User: The target is a Dabb family protein from Segeticoccus rhizosphaerae: MTIRHIVLFRLREGVSHDDPRVAEAVAGSAGLRTTVPGGEDWRIGADTSGREVSADFGGVGDFETPAVLRAFLTHPDHVAAADRWTRIAVWTVCDLEIPSR

My starting nanobody is: QVQLVESGGGLVQAGGSLRLSCAASGYTSSIALIGWYRQAPGKERELVAGIITDNGKTYYADSVKGRFTISRDNAKNTVYLQMNSLKPEDTAVYYCAALGDEDLLRPYWGQGTQVTVSS

Backbone model:
């Protein structure tokens, strides 16, 4: 059962897009696809639309099973990435079941 | 509310050993990961060791492999870090960290315990 893991980040009040901590958080999250087995489909990027309802950044990845997603989320590199985001942003998550490939 | 309580820190001579413990309480669901991070003055917090509770998989920083061992007792919410062959560069505040099954994106941290290794 493949899981599509979706995360939307909104920067906290007072945190600008130019804050070096933002670049660190984005880079740390972007690197997870290369350092964490099973997360090769993980991607993160900045919002391009700028709508009132838009988040500032979004991440998405497809994980072969719920167990693979759990291993990704509990990997120490992910813990470090999550810690960086907690300092500068809030987020919301949606995990969808999608057909296996 | 999740609480993490560290103990076992202190002053030790280089080459010596310490054993840290961390007890987690206040979870309404199982713990997914529990482990140790450390922070030396002026440096970022870094992984030391962690254990995934479902399958027992462990993670270690390269700098501590072969010297430190993470383990759990039969109670699922207590973890130990056995630190052998301690070096002055191991001096730091050691923080227990945990992820609960209900929020794998929100790590909880203890208040930290000081480990000081003198030459």
């Amino acid at each position: 059962m493949t899981i599509r893991h979706i995360v939307l980040f909104r920067l906290r009040e007072g945190v600008s897009h130019d804050d070096p901590r933002v670049a660190e958080a984005v880079a740390g999250s972007a690197g997870l696809r290369t350092t964490v087995p099973g997360g090769e489909d993980w991607r993160i990027g900045a919002d391009t639309s700028g709508r009132e309802v838009s988040a500032d950044f979004g991440g998405v990845g497809d994980f072969e099973t719920p167990a693979v997603l759990r291993a990704f989320l509990t990997h120490p590199d992910h813990v470090a990435a999550a810690d960086r985001w907690t300092r500068i942003a809030v987020w919301t998550v949606c995990d969808l079941e999608i057909p296996s490939r | 509310q999740v609480q993490l309580v560290e103990s076992g820190g202190g002053l030790v001579q280089a080459g010596g050993s310490l054993r840290l413990s961390c007890a987690a309480s206040g979870y309404t669901s199982s713990i997914a990961l529990i482990g140790w991070y450390r922070q030396a003055p002026g440096k970022e917090r870094e992984l030391v060791a962690g254990i995934i509770t479902d399958n027992g998989k462990t993670y270690y920083a390269d700098s501590v492999k072969g010297r430190f061992t993470i383990s759990r007792d039969n109670a699922k919410n207590t973890v130990y870090l056995q630190m052998n062959s301690l070096k002055p560069e191991d001096t730091a505040v050691y923080y227990c960290a945990a992820l609960g099954d209900e929020d794998l994106l929100r790590p909880y941290w203890g208040q930290g315990t000081q480990v000081t290794v003198s030459s």

Where does it sit?

Expert: It lies along a helical stretch of the target that includes Arg70, Thr74, Pro76, Val79 and Asp83, and reaches toward the neighbouring strands. Numbering is sequential, without an antibody scheme. Every structure, gain and loss here is a computational estimate, not a measurement.

User: Take that design as the template, meaning the best so far. What does Ala32Gln do?

Expert: Ala32, in CDR1, only grazes the target's Arg70 and Thr74. The mutant scores below the template and has no reliable pose. Glutamine may need more room than this spot offers.

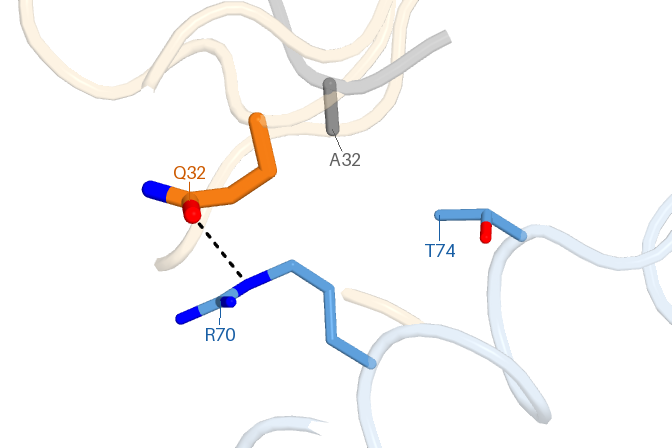
Ala32Gln beside Arg70 and Thr74, with the old side chain gray, the new one orange and target residues blue. Here and below, any dashes link polar atoms that lie close in one sampled model; the description keeps to bonds found in a majority of the models.

User: And Asp101Leu?

Expert: Asp101, in CDR3, forms a salt bridge with the target's Arg70. The mutation is predicted to impair binding. No dependable pose emerges, plausibly because leucine cannot pair with arginine's charge.

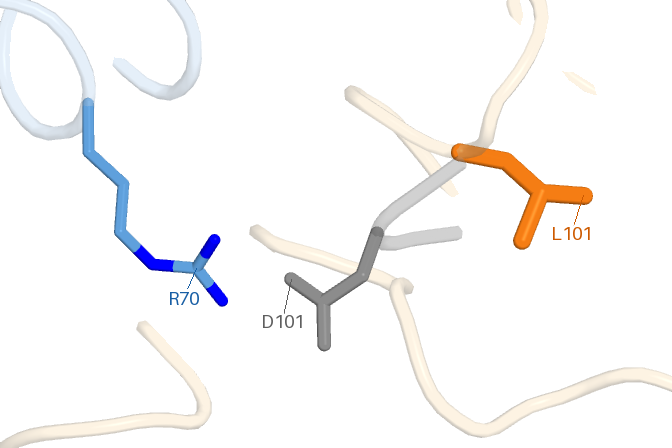
Asp101Leu near the target's Arg70, overlaid on the template's pose.

User: What about Asp54Tyr?

Expert: Asp54 bridges to the same arginine from CDR2. This mutant is inferior by the score, and its placement is uncertain. Trading a small acid for a neutral ring probably costs the charge pairing.

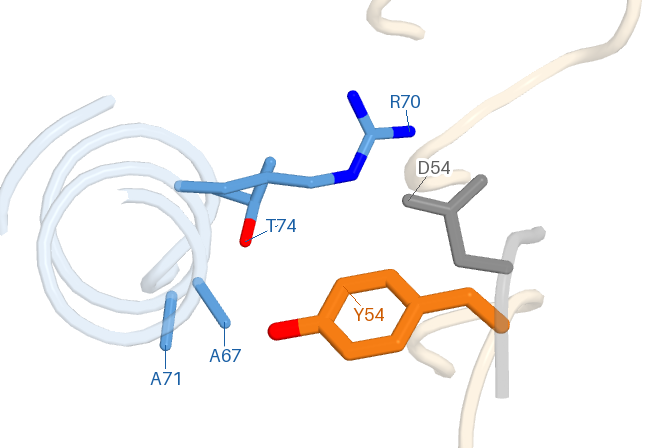
Asp54Tyr with the target's Ala67, Arg70, Ala71 and Thr74.

User: How does Asp101Pro fare?

Expert: It replaces CDR3's salt-bridge partner for Arg70, and scores below the template without a trustworthy pose. Proline restricts the backbone, but since leucine also loses, the missing charge is the simpler explanation.

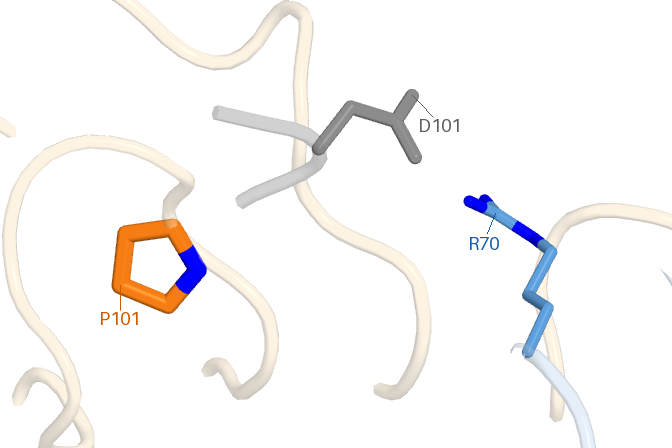
Asp101Pro and the target's Arg70, superimposed on the template's pose.

User: What happens with Tyr59Phe?

Expert: Tyr59, in CDR2, rests against the target's His75 and Pro76. The mutant is superior by the score and becomes the template. Phe59 keeps both contacts, and the binder's Leu33 now reaches Val79. The hydroxyl seems dispensable, though the contacts do not clearly explain why removing it helps.

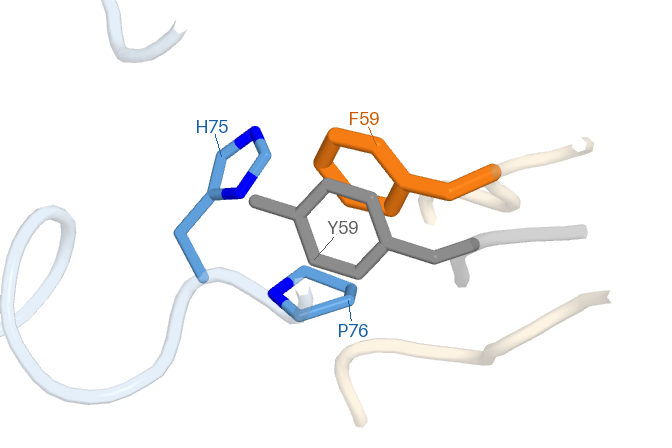
Tyr59Phe against the target's His75 and Pro76.

User: And Leu99Met?

Expert: Leu99, in CDR3, leans on the target's Thr74. Methionine is predicted to impair binding greatly, and the pose becomes uncertain. Both are hydrophobic, so leucine's compact, branched shape may be what matters.

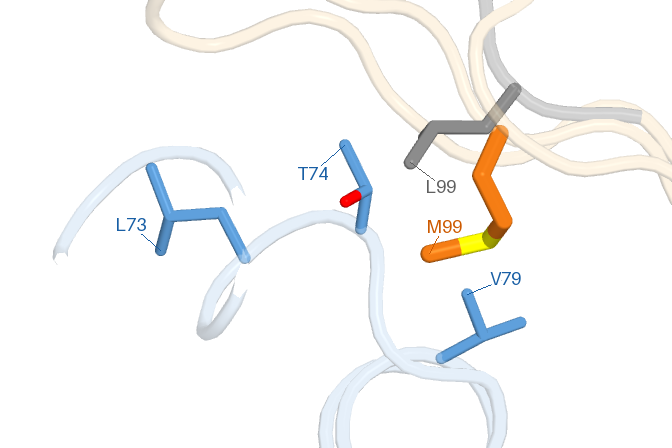
Leu99Met laid onto the template's pose, with the target's Leu73, Thr74 and Val79.

User: Suppose Ala32Glu is combined with Leu104Trp?

Expert: Ala32 brushes Arg70 and Thr74, while Leu104, in CDR3, lies against the target's Leu73 and Thr74. The pair scores far below the template, with no credible pose. Either larger side chain could crowd the helix, and their effects cannot be separated.

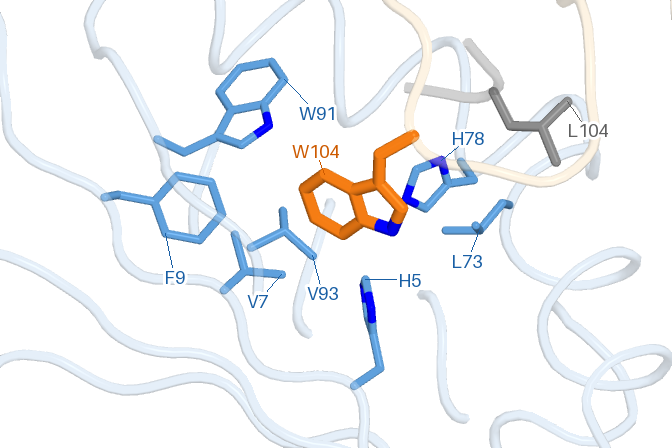
Leu104Trp overlaid on the template's pose, with the target's His5, Val7, Phe9, Leu73, His78, Trp91 and Val93.

User: What about Ala32Trp with Pro107Tyr?

Expert: Ala32 has only its light contact with Arg70 and Thr74, and Pro107, in CDR3, sits on the target's Val79. This mutant is far inferior by the score and cannot be placed confidently. Bulk at either position, or the loss of proline's rigidity, could be responsible.

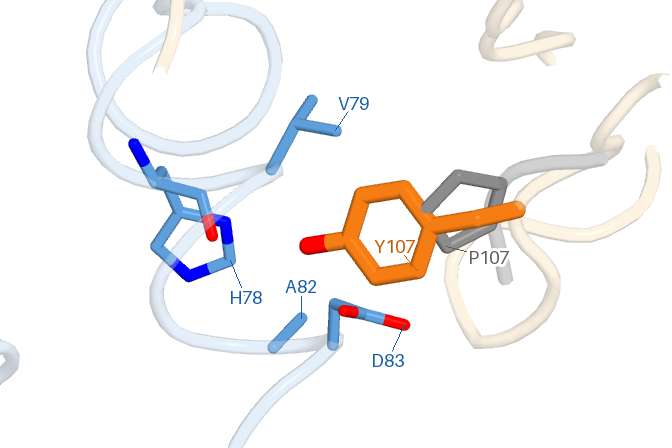
Pro107Tyr on the template's pose, with the target's His78, Val79, Ala82 and Asp83.

User: How does Phe59Val do?

Expert: Phe59 covers His75 and Pro76. With valine, the mutant scores far below the template and lacks a reliable pose. The short side chain probably cannot span the surface that the ring covers.

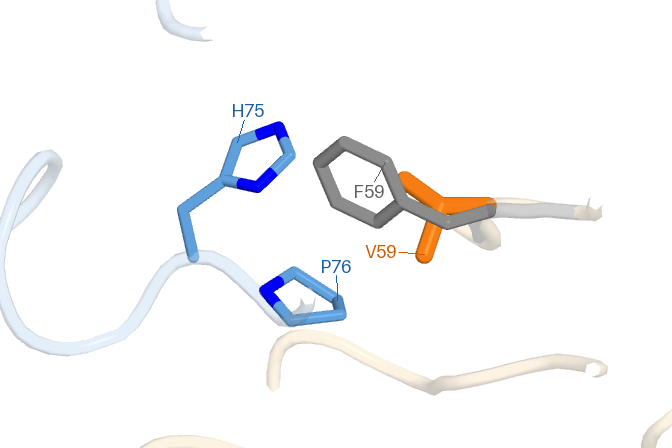
Phe59Val superimposed on the template's pose, beside the target's His75 and Pro76.

User: And Phe59Leu?

Expert: This removes the same ring from His75 and Pro76. It is predicted to impair binding, though less than valine, and the pose is again doubtful. Leucine's extra reach may recover some packing.

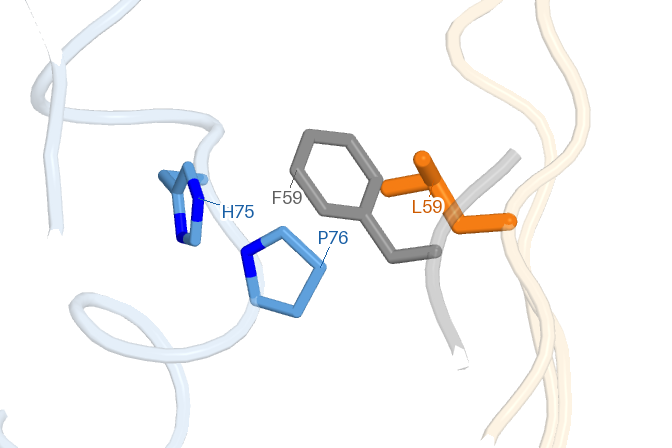
Phe59Leu beside the target's His75 and Pro76.

User: What of Phe59Met?

Expert: Here a flexible chain replaces the ring on His75 and Pro76. The mutant is inferior by the score, with no settled pose. Hydrophobicity alone seems insufficient, which fits the tendency of flat aromatic faces to pack well on proline and histidine.

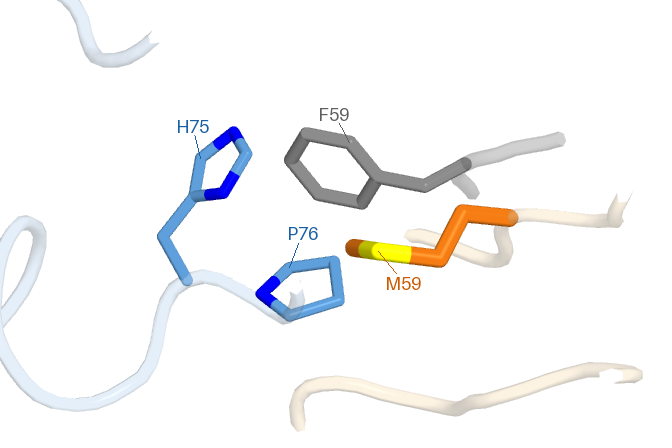
Phe59Met near the target's His75 and Pro76.

User: What does Ala32His do?

Expert: Alanine is just within reach of Arg70 and Thr74. Histidine is predicted to impair binding severely and gives no dependable pose. Together with glutamine, it suggests that this position has little spare room.

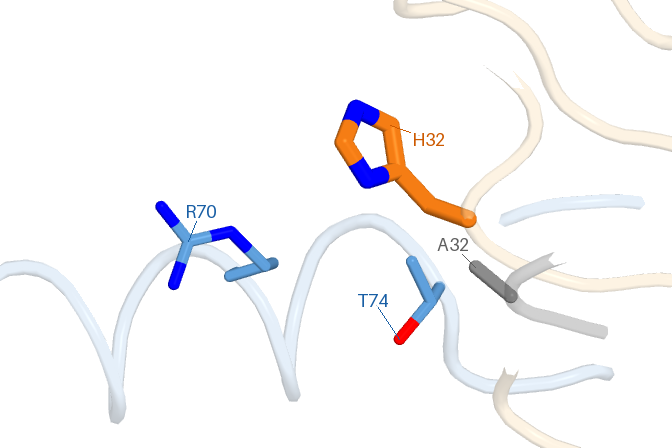
Ala32His with the target's Arg70 and Thr74.

User: And Phe59Tyr together with Leu104Phe?

Expert: Phe59 contacts His75 and Pro76, and Leu104 contacts Leu73 and Thr74. The combination scores below the template, and its pose is uncertain. Tyrosine has already scored below phenylalanine at 59, so the loss cannot simply be assigned to Phe104.

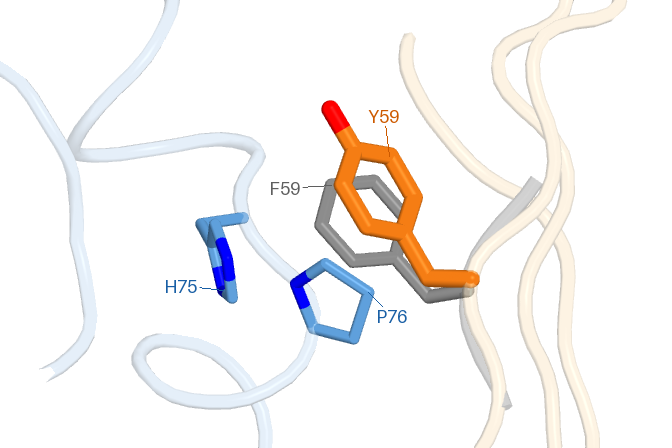
Phe59Tyr overlaid on the template's pose, next to the target's His75 and Pro76.

User: How about Leu33Phe?

Expert: Leu33, in CDR1, touches the target's Pro76 and Val79. The mutant is far superior by the score and becomes the template. Phe33 retains both partners, while the binder's Leu99 gains Val79 and Pro107 gains Ala82. The broader ring probably fills this hydrophobic patch better and helps seat CDR3 against the helix.

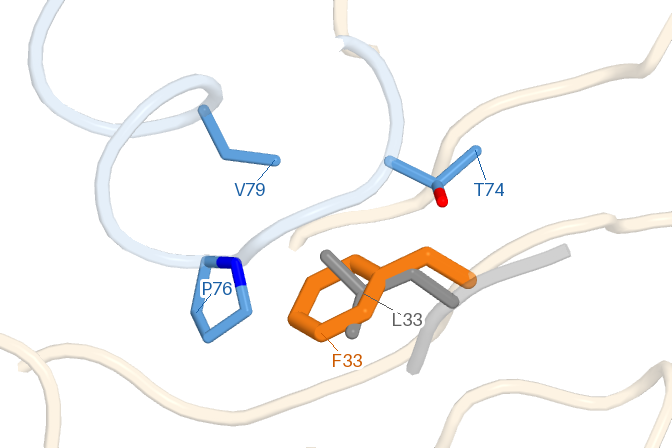
Leu33Phe with the target's Thr74, Pro76 and Val79.

User: What happens with Phe59Tyr plus Leu105Trp?

Expert: Phe59 lies on His75 and Pro76, and Leu105, in CDR3, touches the target's Leu73 and Val93. The pair is predicted to improve binding greatly, and both mutations enter the template.

Tyr59 keeps the same partners. Trp105 hydrogen-bonds to the target's His5 and nestles among Val7, Phe9, Trp42, His78, Ala82, Trp85 and Trp91. The binder's Asp103 gains a hydrogen bond to Trp91, and Arg106 settles against that ring, although near the like-charged Arg12. Framework Trp109 loses contact with Val79.

The indole appears to suit this largely aromatic pocket, offering a broad face and a hydrogen-bonding NH. However, neither mutation is tested alone on this template, so the gain belongs to the pair.

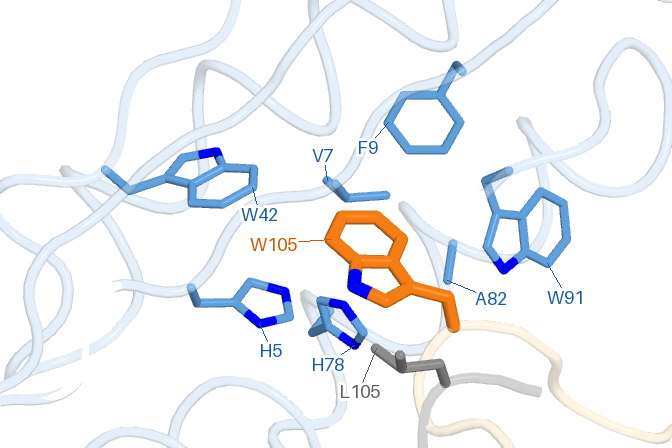
Leu105Trp among the target's His5, Val7, Phe9, Trp42, His78, Ala82 and Trp91.

User: And Asp103Glu?

Expert: Asp103, in CDR3, both touches and hydrogen-bonds to the target's Trp91. The mutant scores far below the template. Glu103 makes no lasting target contact, and Trp105 loses its hydrogen bond to His5 and its packing on Val7 and Phe9. The charge is unchanged, so the added length probably shifts the loop and partly unseats the tryptophan.

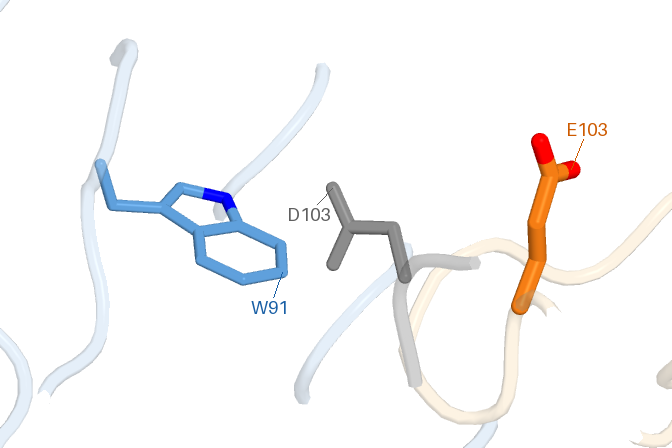
Asp103Glu beside the target's Trp91.

User: What about Tyr59Asp with Leu104Met?

Expert: Tyr59 rests on His75 and Pro76, and Leu104 on Leu73 and Thr74. This mutant is far inferior by the score. Asp59 only skims Pro76, and Met104 keeps just Leu73. The binder's Phe33 trades Pro76 for Thr74, while Ile52 loses Thr74. Packing along the helix seems to loosen, but neither mutation can be singled out.

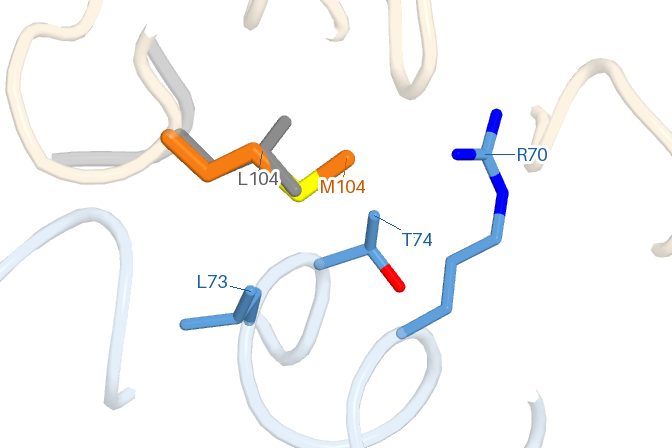
Leu104Met with the target's Arg70, Leu73 and Thr74.

User: Which design is best overall?

Expert: The one carrying Leu33Phe and Leu105Trp, with position 59 back at its original tyrosine. It scores far above the start and has a confidently predicted interface.

Its sequence is: QVQLVESGGGLVQAGGSLRLSCAASGYTSSIAFIGWYRQAPGKERELVAGIITDNGKTYYADSVKGRFTISRDNAKNTVYLQMNSLKPEDTAVYYCAALGDEDLWRPYWGQGTQVTVSS

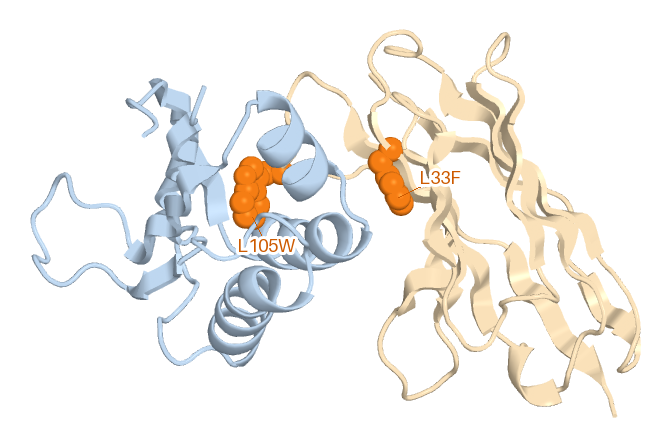
The whole final complex, with the target pale blue, the binder pale orange and side chains that differ from the start as orange spheres.

User: So what does this target want from a binder?

Expert: The predictions favor aromatic packing supported by well-placed acids. On the binder, that means phenylalanine at 33 over the target's Pro76 and Val79, and phenylalanine or tyrosine at 59 against His75 and Pro76. The best design also places Trp105 in the pocket lined by His5, Phe9 and Trp91, with the short Asp103 bonded to Trp91. Asp54 and Asp101 pair with the target's Arg70, and Leu99 is preferred to methionine against the helix.

Leu104 and Pro107 are reasonable to keep, although they change only in double mutants. Framework Tyr37 and Trp109 add modelled hydrogen bonds to the Pro76 backbone and Asp83, and Glu44 pairs with Arg84, but their importance is untested.

The predictions argue against enlarging Ala32, removing either acid beside Arg70, losing the ring at 59, or lengthening Asp103 to glutamate.